Designing a minibinder against a ribbon-helix-helix protein from Rhodospirillales

A tyrosine on the last helix of the target, with an arginine beside it and a leucine one turn further on, marks the site on this ribbon-helix-helix domain-containing protein. The binder is a helical miniprotein of 92 residues. All structures and outcomes here come from computation, and none has been measured.

Target sequence: MSGHAGQVMQIRNVKINGRRTSIRLEPTLWDAIEDICRREGLGLDDLCNRVAAERPASNFTSSLRCWVVDYYRGTLAAA

Starting binder: MSDIKKIIKFFLGENPDEEEVAEVEKIYEKIVKNNPGLSPKRQENIGKILTLIVLQYRYDSKENGGGDNLEALEALLEEAAAEILALLEEES

Predicted complex (target, then binder):
Amino acid sequence: MSGHAGQVMQIRNVKINGRRTSIRLEPTLWDAIEDICRREGLGLDDLCNRVAAERPASNFTSSLRCWVVDYYRGTLAAA
Amino acid sequence: MSDIKKIIKFFLGENPDEEEVAEVEKIYEKIVKNNPGLSPKRQENIGKILTLIVLQYRYDSKENGGGDNLEALEALLEEAAAEILALLEEES
Repeated sequence: MSGHAGQVMQIRNVKINGRRTSIRLEPTLWDAIEDICRREGLGLDDLCNRVAAERPASNFTSSLRCWVVDYYRGTLAAA
Repeated sequence: MSDIKKIIKFFLGENPDEEEVAEVEKIYEKIVKNNPGLSPKRQENIGKILTLIVLQYRYDSKENGGGDNLEALEALLEEAAAEILALLEEES
């Protein structure tokens, strides 16, 4: 049996394109998103709208997760 | 050297899986050793990328109902390491 059964998911509501959307993610991924918001000077809604615009896909949560990884990868190029 | 343990704790939580930590540290040290001129900020961001890959691995494992597969995680981290090294060479 696994000793790390995964984190309890946290749900947060955001407003994307004028619609209320529920997003379910791990707490540590929320911490990464908050870190990015702090770095960029963005609110959570603003970040999510940017993700939706840059990665228009049917599964927003999946788009958001990919966007976060790509954000940090991009910081390597920016030096 | 960057404090990879702080980065792991921040992204993977207070009680991270020791095997996952060991894999991240192994790959992180490999990247840093091969790139001794890396700034502290770039080292920090590399650590963040690796830990986010662990989070995605956990998510995918949970979604598929599979058990832990450390070999699969190692393969994902090795693939990420190759991509990071290529990005660093492109910038140098």

Each design applies its changes to the best design so far, initially the starting binder, and is compared with it.

Design 1 combines F11G, K30Q and R42K. In helix 1, F11 hydrogen-bonds through its backbone to target T28, while K30 in helix 2 has no lasting contact. R42 in helix 3 bonds to the backbone of target L76 and rests on A79. Should these changes be adopted, the target is predicted to be held far more tightly, and all three are carried forward. G11 keeps the T28 bond, which needs no side chain, and Q30 stays off the interface. K42 keeps its bond and now packs against L76, while binder N45 gains contact with target Y72. Smaller side chains may let the binder settle closer, though no single change can be credited.

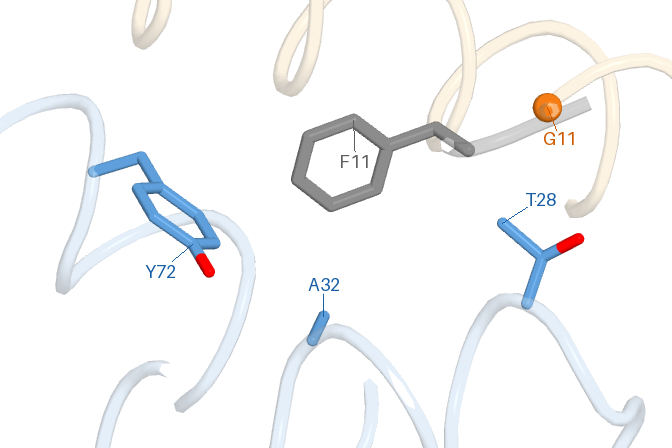
F11G near target T28, A32 and Y72, with the old side chain gray, the new one orange and target residues blue. Each close-up shows one of several predicted models, with close polar atoms joined by dashes; the discussion ignores those that don't recur across predictions.

Design 2 pairs E14F, at a loop position with no regular contact, with Q56E in helix 3, where the glutamine hydrogen-bonds to target R65. Under these changes, predicted affinity hardly moves, and neither is kept. F14 grazes target G6, and E56 forms a salt bridge with R65. Trading one polar link for another may gain little, since charged groups are costly to take out of water.

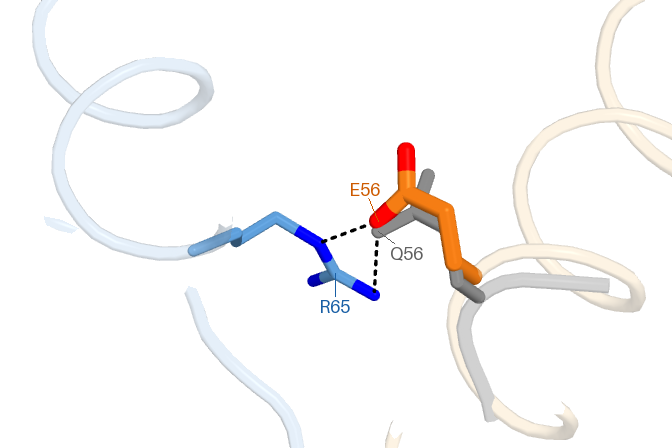
Q56E beside target R65.

Design 3 makes K62L in helix 3 and I84Y in helix 4. K62 has no steady partner, whereas I84 packs against target L76. This binder is predicted to hold the target far more loosely, and it is dropped. No reliable bound arrangement emerges, so new contacts cannot be read. A long, polar-tipped tyrosine may not fit where the compact isoleucine sits.

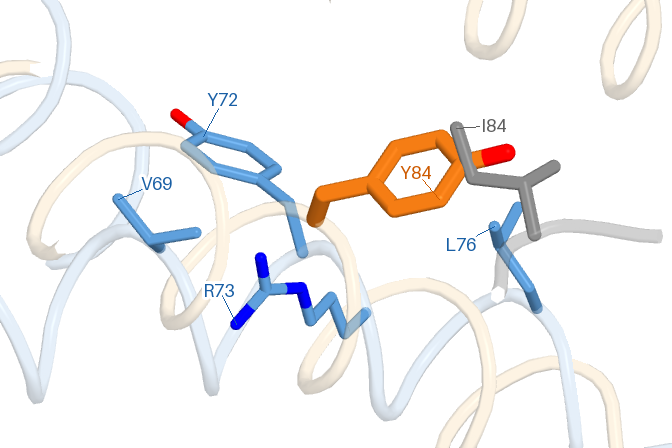
I84Y overlaid on the earlier pose, with target V69, Y72, R73 and L76.

Design 4 tries K62R at that same free position, plus E83P in helix 4, where the glutamate forms a salt bridge with target R73. The binder ends up binding worse in the model, so both are discarded. R62 reaches target H4, and P83 only rests against R73. The binder shifts, picking up contacts with target T28, V69 and Y71 but losing its hydrogen bonds from G11 and K42. Proline removes the charge pairing and probably strains the helix.

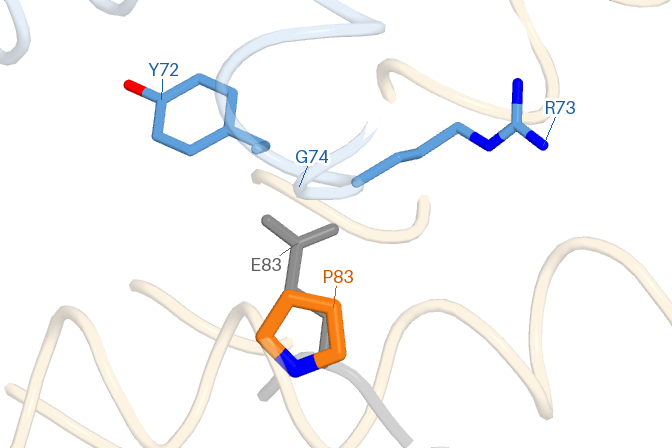
E83P with target Y72, R73 and G74, the old binder overlaid on the new pose.

Design 5 brings together G11A, G13S, E83R and L87F. G11 bonds to target T28 and loop residue G13 brushes Q7, while E83 and L87 in helix 4 both meet target R73. With these changes, the target is expected to be held far more weakly, and none is kept. The model cannot place the binder with confidence. Putting an arginine opposite R73 turns attraction into repulsion, a plausible cause, although the other three changes add bulk and could contribute.

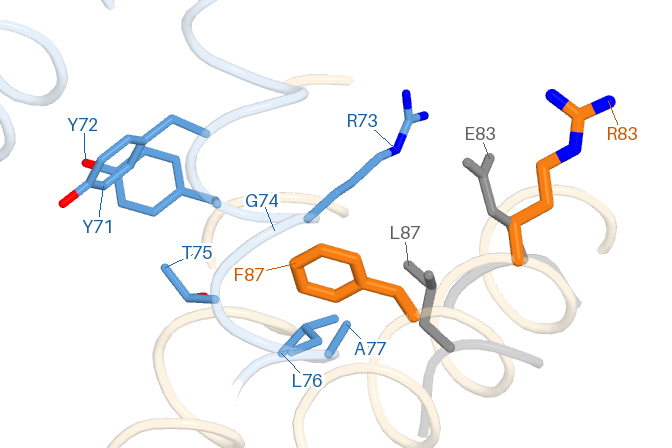
E83R and L87F overlaid on the earlier pose, with target Y71 through A77.

Design 6 makes F10L and N45H. F10 in helix 1 skims target T28, and N45 in helix 3 hydrogen-bonds to target R39 and T75 while lying against Y72. Computed affinity moves downward, and the pair is set aside. L10 contacts target G6, and H45 bonds to D35 while staying on Y72. The binder shifts, and both K42's bond and I49's packing to target L76 disappear. The new D35 link may come at the expense of the grip on L76.

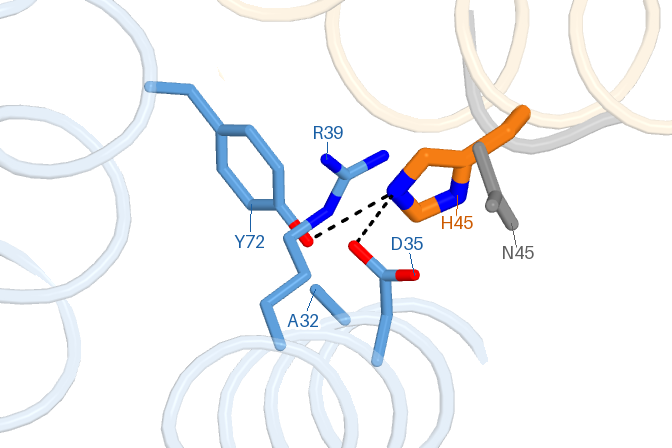
N45H with target A32, D35, R39 and Y72, the old binder overlaid on the new pose.

Design 7 combines I46A, K48H, I84T and E91G. I46 in helix 3 and I84 in helix 4 pack against target L76, and E91 touches A77. K48 lies on target Y72 and pairs with D35, close to the like-charged R39. The prediction is much looser binding, and the changes are dropped. No dependable pose is found. Thinning the nonpolar cover of L76 from two sides while removing a salt bridge may be too much at once.

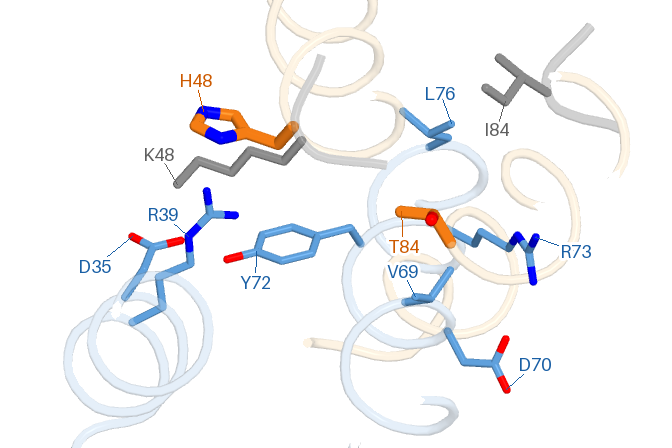
K48H and I84T overlaid on the earlier pose, with target D35, R39, Y72, R73 and L76 among the residues shown.

Design 8 pairs K5L, away from the target in helix 1, with K41E in helix 3, where the lysine sits near the positive charge of target R39. The binder ends up binding better in the prediction, and this becomes the best design so far. L5 still has no steady contact, and E41 only brushes R39. Relief of charge repulsion is the likeliest explanation, though K5L is not tested separately.

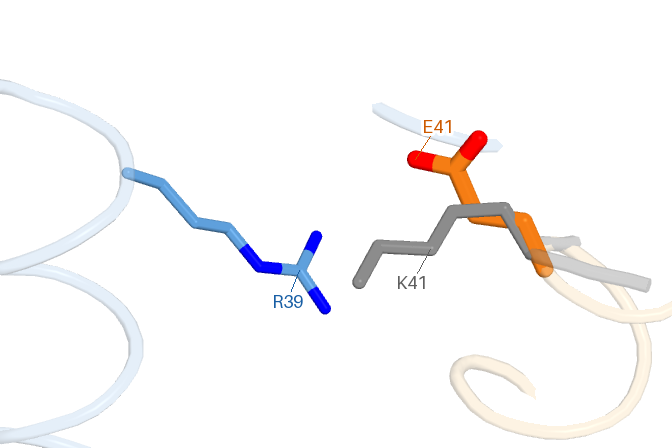
K41E beside target R39.

Design 9 makes Q43K and I53V, both in helix 3. Q43 has no regular partner, and I53 just reaches target R73. The target is expected to be held about equally tightly, so neither is adopted. Neither new side chain keeps up a contact, which suggests that these positions tolerate modest substitutions.

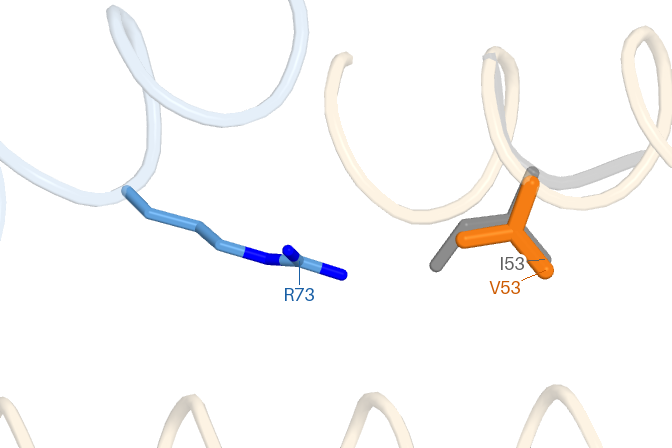
I53V near target R73.

Design 10 alters helix 3 with K42R, N45Q, L52I and I53N. K42 holds target L76, N45 meets R39, Y72 and T75, and I53 skims R73. L52 nestles among target L29, V69 and Y72. Under these changes, modelled affinity falls steeply, and all are discarded. The binder has no trustworthy placement. A branched isoleucine may fit the L52 patch poorly, and asparagine is a weak helix former, but the four effects cannot be separated.

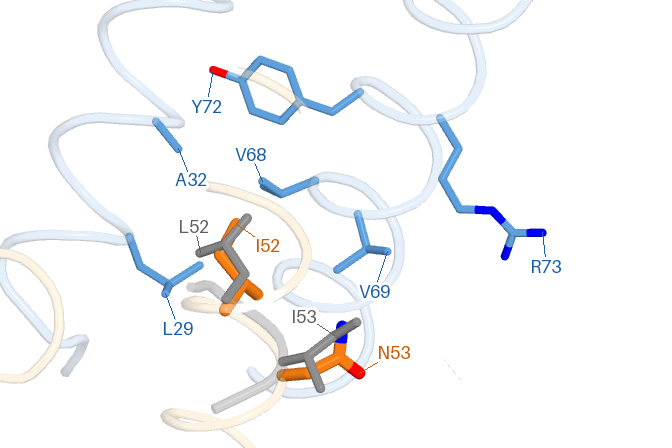
L52I and I53N with target L29, A32, V68, V69, Y72 and R73.

Design 11 makes N45L and Q56M, replacing the side chains that hydrogen-bond to target R39 and T75 and to R65, respectively. This binder is predicted to bind much like the best design so far and is not kept. L45 packs against target Y72, T75 and L76, and M56 against R65 and C66. Binder K42, L55 and Y59 gain packing, but K42 loses its bond to L76 and L52 leaves V69. Added nonpolar contact may roughly offset the lost bonds.

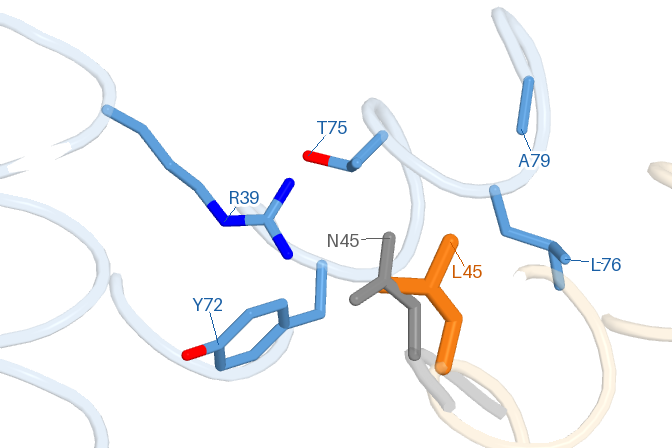
N45L with target R39, Y72, T75, L76 and A79.

Design 12 pairs G47A, at a helix 3 position with no steady contact, with L87I, where the leucine lies on target R73 and L76. The binder ends up with about the same predicted binding, and neither change is adopted here. A47 stays off the target, and I87 covers L76 and A77. Binder E41 gains a salt bridge to target R39 and E91 touches A77, while I49 loses L76. The contacts seem to be redistributed with little net benefit.

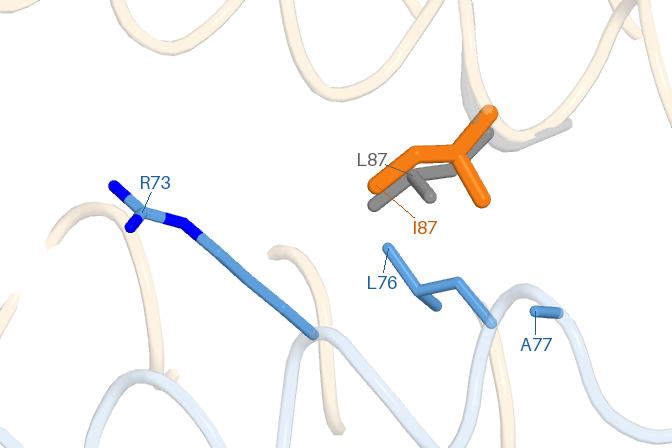
L87I with target R73, L76 and A77.

Design 13 makes L52R and E83Q. L52 fills the patch formed by target L29, V69 and Y72, and E83 pairs with R73. Should these be adopted, the target is predicted to be held far more weakly, so they are dropped. No convincing complex forms in the model. Arginine would bury a charge among nonpolar groups, and glutamine cannot supply the salt bridge, so either could be responsible.

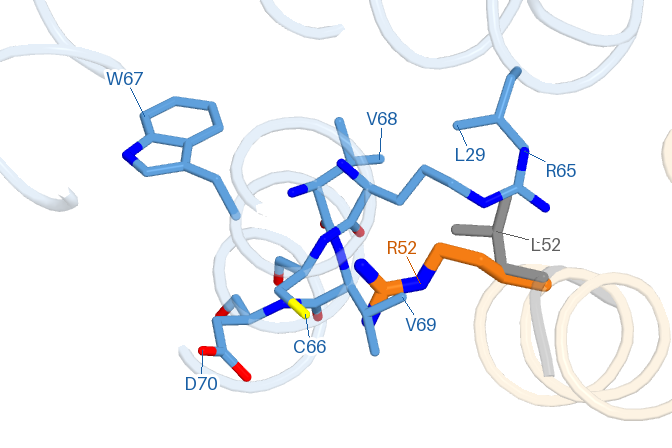
L52R overlaid on the earlier pose, with target L29 and R65 through D70.

Design 14 combines D17S, I46S, L87I and E91A. Loop residue D17 grazes target H4, I46 packs against L76, L87 lies on R73 and L76, and E91 now has no steady contact. Predicted affinity moves upward, and all four are carried forward. S17 loses touch with the target and S46 only skims L76, but I87 spans R73, L76 and A77, and A91 rests on A77. Binder E41 pairs with target R39, and K42 bonds to the backbone of A78. Helix 4 may fit the end of the target helix more closely, although L87I brings no clear gain in design 12.

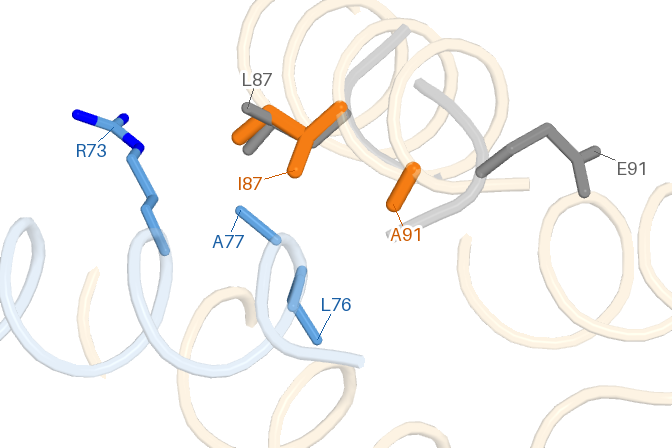
L87I and E91A with target R73, L76 and A77.

Design 15 makes Q56E and E83W, at the residues that hydrogen-bond to target R65 and form the salt bridge with R73, respectively. The model has this binder holding the target far more loosely, and it is discarded. E56 pairs with R65, W83 packs against R73, and binder F10 gains contact with target D31. Since Q56E is tolerated in design 2, suspicion falls on the tryptophan, whose bulk seems a poor substitute for a negative charge.

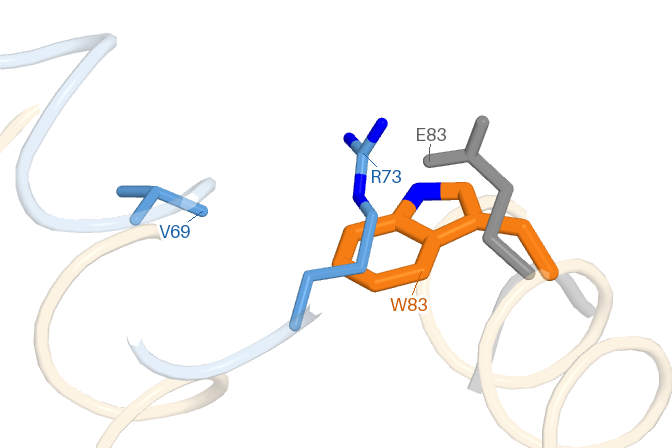
E83W with target V69 and R73.

Design 16 pairs I31V, off the interface in helix 2, with N45L, again replacing the asparagine that meets target R39, Y72 and T75. The binder ends up with better computed binding, and both changes are kept. V31 stays clear of the target, and L45 packs against Y72, T75 and L76. Binder F10 gains backbone bonds to target Q7 and T28, while the G11–T28, E41–R39 and K42–L76 links lapse. Leucine plausibly suits this largely nonpolar surface, but design 11 shows no gain with it, so the accompanying changes seem to matter.

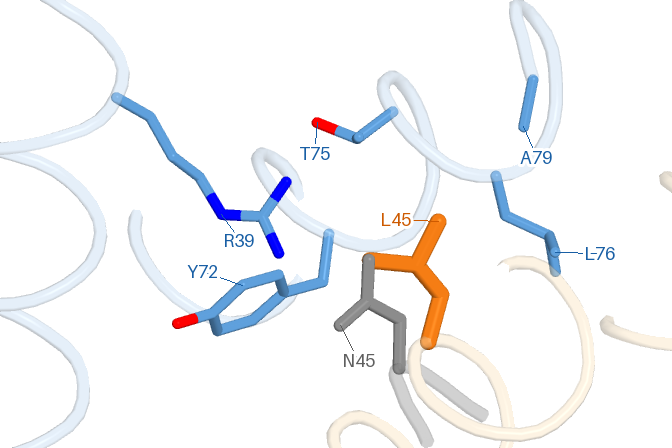
N45L near target R39, Y72, T75, L76 and A79.

Design 17 makes D3P, at a position without steady contact early in helix 1, and Q56M, at the glutamine bonded to target R65. With these changes, the target is expected to be held far more weakly, and neither is kept. P3 stays off the target, M56 packs against R65 and V69, and binder F10 loses its bond to target Q7. Two lost hydrogen bonds may contribute, but Q56M is tolerated in design 11, and the contacts do not fully explain so large a drop.

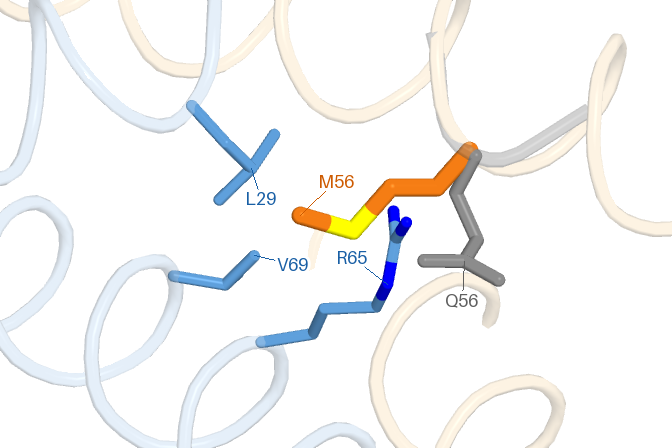
Q56M with target L29, R65 and V69.

The best design overall is design 16, which is confidently placed on the target and predicted to bind far better than the starting binder. It carries K5L, F11G, D17S, K30Q, I31V, K41E, R42K, N45L, I46S, L87I and E91A.

Final binder: MSDILKIIKFGLGENPSEEEVAEVEKIYEQVVKNNPGLSPEKQELSGKILTLIVLQYRYDSKENGGGDNLEALEALLEEAAAEILAILEEAS

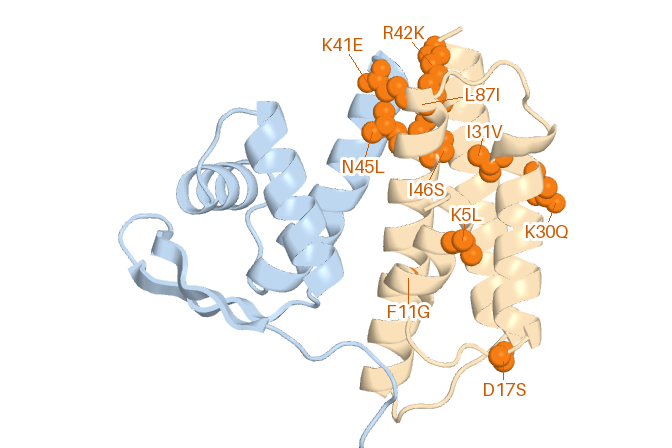
The final complex, with the target pale blue, the binder pale orange and side chains that differ from the start as orange spheres.

For this target, the predictions favor aliphatic side chains along its last helix. Binder L45, I49 and L52, with the stem of K48, cover target Y72, while K42, L45, I49, I87 and L88 surround L76. At the other end of the site, binder L55 and the backbone of F10 meet target T28, and Y59 lies against M9 and R65.

Around this core, the predictions favor suitable partners for the target's arginines. Glutamate at binder position 83 pairs with R73, and every design that replaces it fares worse, though always alongside other changes. Glutamine at 56 serves R65, with glutamate or methionine tolerated in some combinations, and glutamate appears preferable to lysine at 41, near R39. The modelled results argue against positive charge opposite R39 or R73, a charge or branched substitute at 52, tyrosine or threonine at 84, and proline within helix 4.